The target is a PIN domain-containing protein from Nostocaceae.

Target sequence: MRVVLDVNVWVSGLLWRGVPGKIFDLAAANKITIYTSEPILADVEEILVRKKFQARINTLNTSVKELLSIIKHRSVEY

Starting minibinder sequence: QSEEEARKEIEKILGGNLTLTKNGSSFSKKTSKKSKKAIEKLVKEGNAFYITFKKKESYDPDFEDFLQ

The two are predicted to dock like this:
């Protein structure tokens, strides 16, 4: 099964897990395939660099670059 | 695993907060025009389902979608 995630679903799952995080787990188990593309990645990056998310990113001991790498590892670029 | 079984499993996980659609018309306000076009292409040409937050209110969903 092929899916494409809205930008906000990506951000929610990367920063807080929740229901979007369960979608990532389905992809890791090869039960679904998550598609993305460069415009979607650019939108996610633009949101992740906003000041209001930096405290959460620091709490996770990660970076915007690492979060974008997670997207690329968990999805297939179309 | 059949596509229908996978769809039912994901629909259970999505619950009431996220939606699964084939039309790509339920974009958040933060989704750029370029991303809307890319998502529509993936839905049509990639034969993909679009997953987004369910719209319950008319306001900017950036934080509220993430906190659900």
């Amino acid at each position: 099964m092929r899916v494409v995630l809205d930008v906000n679903v990506w951000v929610s799952g990367l920063l807080w897990r929740g229901v979007p995080g369960k979608i990532f787990d389905l992809a890791a188990a090869n039960k679904i395939t998550i598609y993305t593309s460069e415009p979607i990645l650019a939108d996610v990056e633009e949101i992740l660099v906003r000041k209001k998310f930096q405290a959460r990113i620091n709490t996770l001991n990660t970076s915007v670059k690492e979060l974008l790498s997670i997207i690329k590892h968990r999805s297939v670029e179309y | 695993q059949s596509e229908e079984e996978a769809r039912k499993e994901i629909e259970k996980i999505l619950g009431g907060n996220l939606t699964l659609t084939k039309n790509g018309s339920s974009f958040s306000k933060k989704t750029s025009k370029k991303s809307k076009k890319a998502i529509e292409k993936l839905v049509k040409e990639g034969n993909a389902f679009y997953i987004t937050f369910k719209k319950k209110e008319s306001y900017d969903p950036d934080f509220e979608d993430f906190l659900q």

All structures and binding effects described here were predicted by computation, not measured in a laboratory.

Trial 1 changed the binder's F to Y at position 53 and was predicted to leave binding about the same. This strand residue still lay against target N8, V9 and S12, and its new hydroxyl formed a hydrogen bond to S12 without evident benefit. The starting design remained the running best.

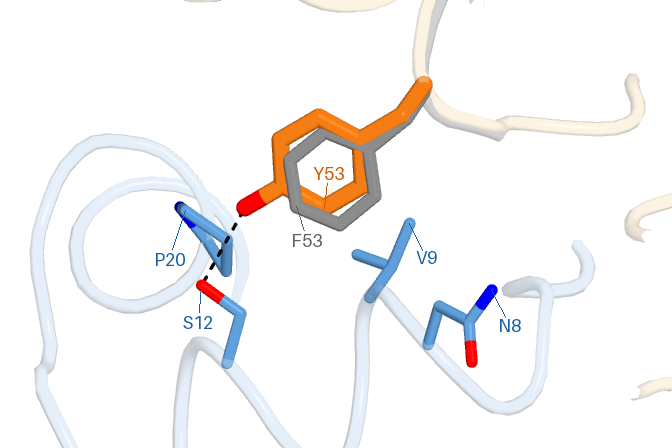
F to Y at position 53 beside target N8, V9, S12 and P20, with the old side chain gray, the new one orange and target residues blue. These views use one predicted model apiece and draw its polar contacts as dashes; the description keeps to bonds found in a majority of the models.

In trial 2, S to W at position 35 and D to Y at position 65 were together predicted to impair binding. Binder S35, in the second helix, had hydrogen-bonded to target D43 and the backbone of P39 and I40. The bulky ring made contact there without those bonds, while binder Y65 only grazed target S12. The lost bonds may explain the result, and both changes were dropped.

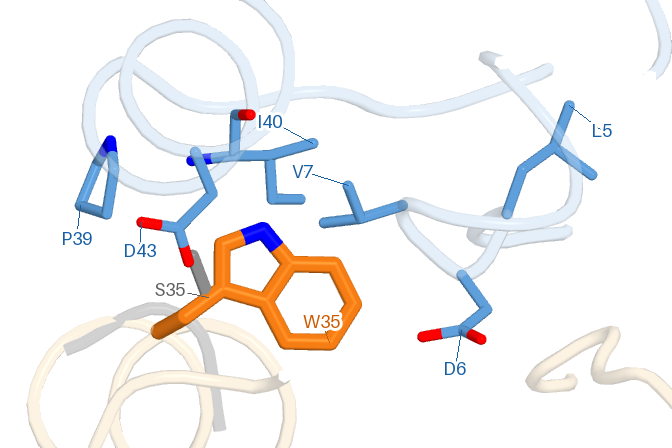
S to W at position 35, with target D6, V7, P39, I40 and D43.

T to V at position 52, in trial 3, made no appreciable difference to predicted binding and was not kept. Valine preserved the contact with target D6 but lacked threonine's hydrogen bond to it, suggesting that this bond was dispensable.

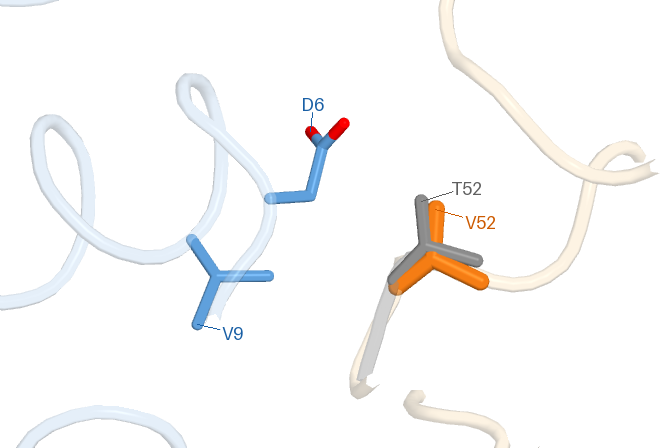
T to V at position 52, with target D6 and V9.

Trial 4, A to Q at position 6, was predicted to improve binding and became the running best. In the first helix, glutamine only brushed target M1, where alanine had packed. Binder L14 gained contact with target K22 and L26, while binder T31 and T52 lost hydrogen bonds to target D6. The local contacts did not explain the gain.

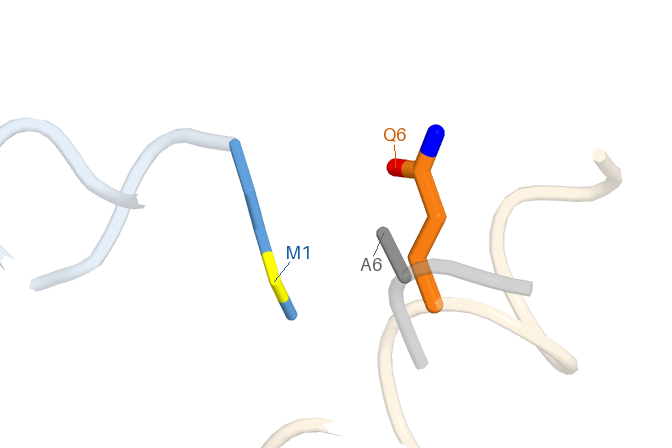
A to Q at position 6 near target M1, with the two binders superposed.

Trial 5 combined K to E at position 30, L to I at position 42 and F to Y at position 53. The set was predicted to improve binding and was carried forward. Binder K30, in a loop, had sat near the likewise positive target R50; glutamate removed that pairing and hydrogen-bonded to target N8. Binder I42 kept leucine's contacts with target V4, Y35 and Y78, and binder Y53 again bonded to target S12. Relief of charge repulsion was a plausible contributor, but it was not tested alone.

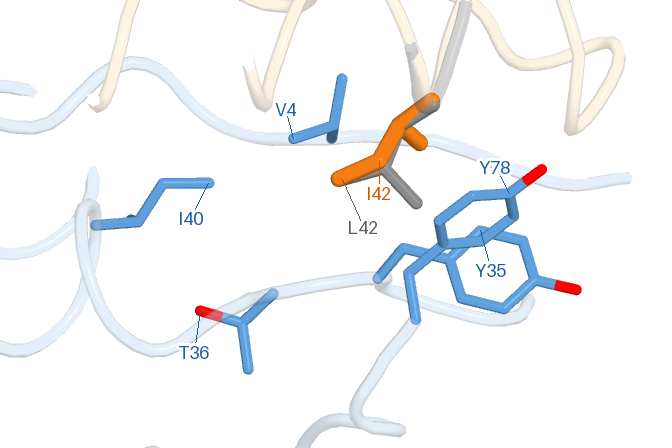
L to I at position 42, with target V4, Y35, I40 and Y78.

For trial 6, S to E at position 35, N to L at position 47 and D to Y at position 60 were predicted to impair binding and were discarded. Binder E35 replaced serine's hydrogen bonds with a negative charge near target D6 and D43. Binder L47 lost the loop's backbone bond to target R2, although Y60 gained packing around target W16. As in trial 2, the result fitted a preference for a small hydrogen-bond donor at position 35, without isolating it.

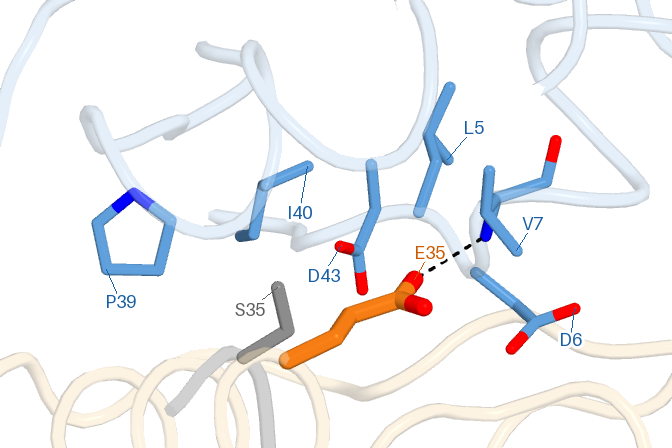
S to E at position 35, with target D6, V7, I40 and D43.

Predicted binding was essentially unchanged by I to L at position 51 in trial 7, so isoleucine stayed. Leucine lost contact with target V3 but kept L5 and I23, along with the backbone hydrogen bonds to V4 and D6. This strand pairing apparently tolerated either hydrophobic shape.

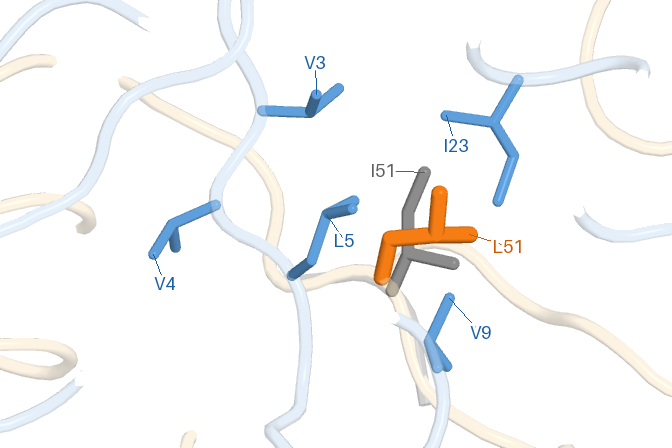
I to L at position 51, with target V3, V4, L5 and I23.

Trial 8 made the changes Q to E at position 6, E to I at position 45 and F to S at position 63, which were predicted to impair binding severely and were dropped. The binder could no longer be placed reliably. In the running best, Q6 had bonded to the backbone of target M1 and K31, E45 had skimmed target Y78, and F63 had packed against target N8, V11, S12, W16. Losing that ring from the third helix was a likely cause, though the other changes could have contributed.

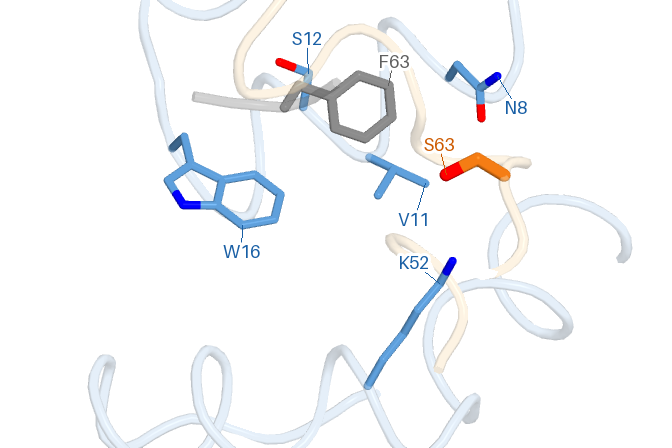
F to S at position 63, overlaid on the earlier pose, with target N8, V11, S12 and W16.

In trial 9, A to L at position 38, I to L at position 42 and F to I at position 49 were predicted to impair binding, and none was kept. Binder L38 reached target S37, I40 and Y78, while binder S35 and I39 lost their packing against I40. Positions 42 and 49 kept their partners. The larger residue at 38 may have crowded the second helix, but its effect was not separated.

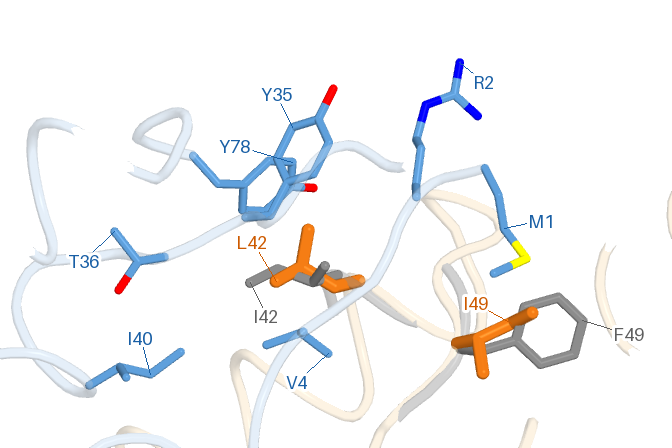
I to L at position 42 and F to I at position 49, with target M1, R2, V4, Y35 and Y78.

Y to I at position 50, in trial 10, was predicted to impair binding greatly, leaving no dependable pose, and was rejected. On the paired strand, tyrosine had packed against target V4 and D6 and hydrogen-bonded to D6. Isoleucine has neither ring nor hydroxyl, and either loss could have mattered.

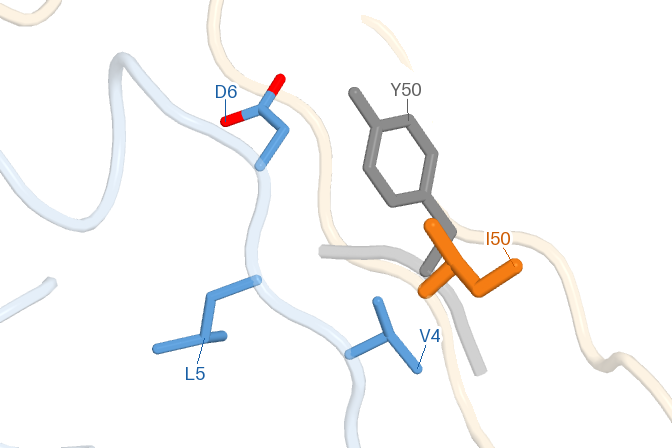
Y to I at position 50, with target V4, L5 and D6.

Trial 11 changed L to M at position 67 and was predicted to impair binding sharply, so leucine stayed. In the third helix, it had touched target F53 and made a backbone bond to target K52. The variant's placement was uncertain, and those contacts did not explain so large an effect from a conservative change.

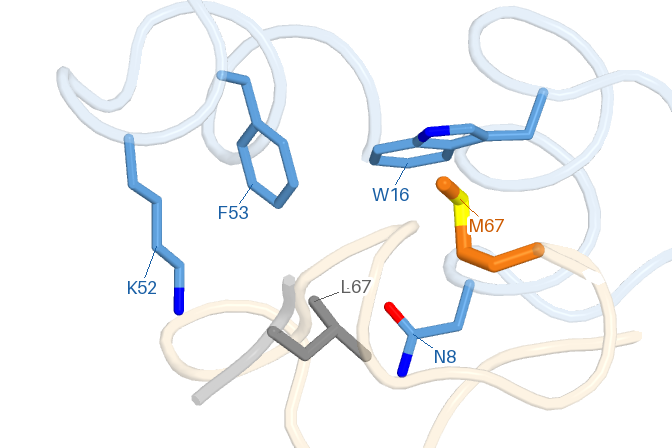
L to M at position 67, overlaid on the earlier pose, with target W16, K52 and F53.

With N to H at position 17, trial 12 was predicted to improve binding and became the running best. The loop asparagine had made no lasting contact, whereas histidine lay against target V19, as binder L14 now did too. Covering this hydrophobic side chain probably helped.

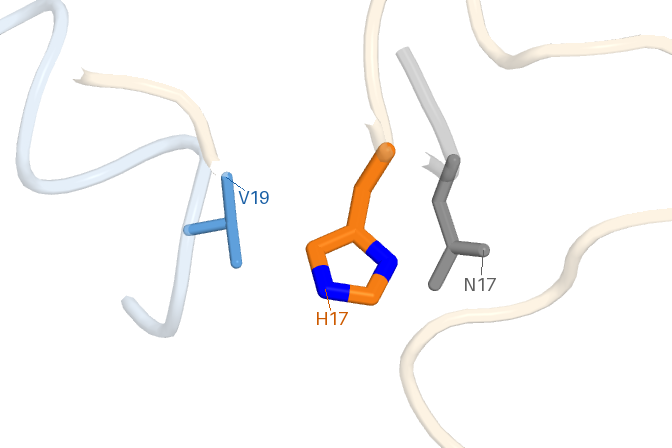
N to H at position 17, with target V19.

Trial 13 paired D to P at position 60 with D to E at position 62. The pair was predicted to improve binding and was retained. Binder D60 had lacked a steady partner, but proline met target S12 and may have stiffened the loop. The longer E62 kept aspartate's packing on target W16 and added a hydrogen bond to it. Either change could have supplied the gain.

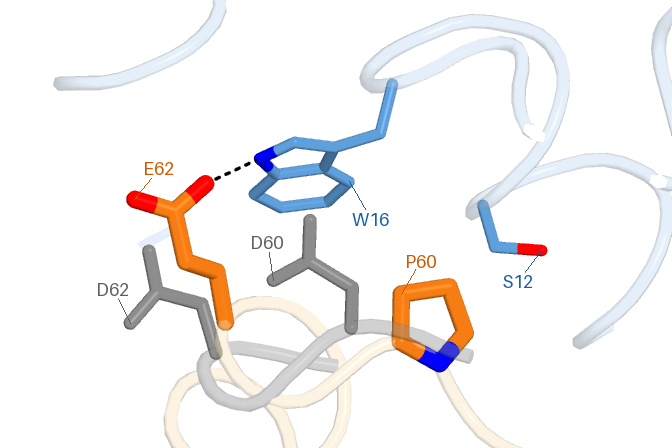
D to P at position 60 and D to E at position 62, with target S12 and W16.

G to N at position 46, in trial 14, left predicted binding much as before and was not adopted. At the end of the second helix, asparagine kept the backbone bond to target R2 but traded the one to Y78 for packing against Y35 and Y78, apparently an even exchange.

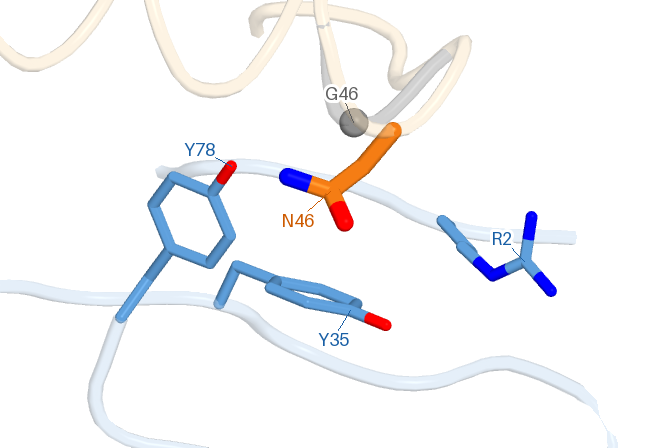
G to N at position 46, with target R2, Y35 and Y78.

In trial 15, F to E at position 66 was predicted to impair binding heavily, gave no trustworthy pose and was discarded. The ring had rested among target W16, K52, F53 and R56. Despite the positive residues there, a carboxylate seemed unable to replace aromatic packing.

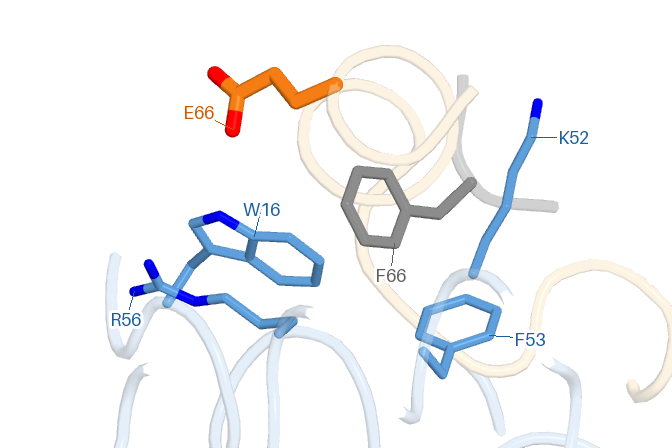
F to E at position 66, overlaid on the earlier pose, with target W16, K52, F53 and R56.

Trial 16, L to F at position 18 with K to R at position 34, was predicted to have little effect on binding, and neither change was kept. Binder F18 met the same hydrophobic target residues as leucine, V9, V19, P20 and I23, and binder R34 still lay against target P39. Both changes preserved the side chain's character and found no new partner.

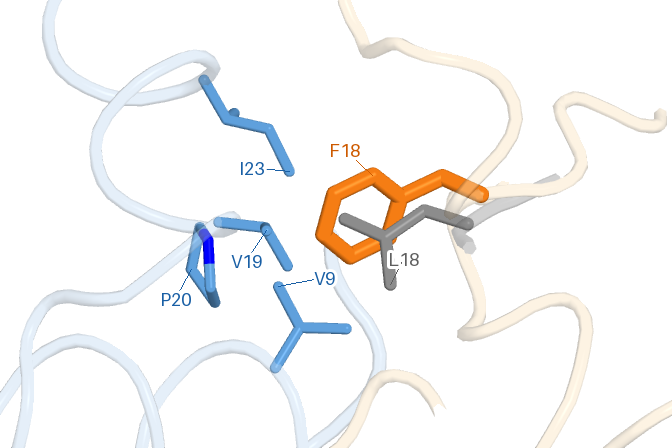
L to F at position 18, with target V9, V19, P20 and I23.

The best design overall came from trial 13 and carried Q6, H17, E30, I42, Y53, P60 and E62. It had a confidently modelled interface and was predicted to bind far better than the start.

Final sequence: QSEEEQRKEIEKILGGHLTLTKNGSSFSKETSKKSKKAIEKIVKEGNAFYITYKKKESYPPEFEDFLQ

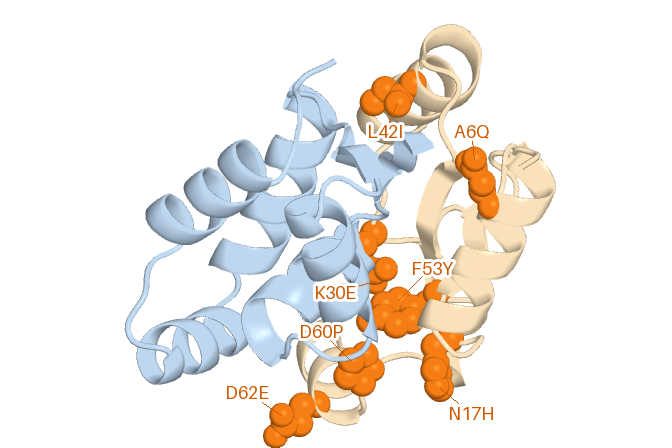
The final complex, with the target pale blue, the binder pale orange and side chains that differ from the start as orange spheres.

For this target, the predictions favored a binder strand at positions 49 to 51 paired with target R2, V4 and D6, with tyrosine at 50 and isoleucine or leucine at 51. They favored aromatic rings at binder 63 and 66 around target W16 and F53, leucine at 67, and packing on target V19 from binder 17 and 18. The best design also had a small hydrogen-bond donor at 35 facing target D43, an aliphatic residue at 42 against target V4, Y35 and Y78, glutamate at 30 and 62, and proline at 60, though these were only varied in combination. The predictions argued against removing the rings at 50 and 66 or placing methionine at 67 and, less certainly, against serine at 63, bulk at 35 or 38, and like charges facing target D43 or R50.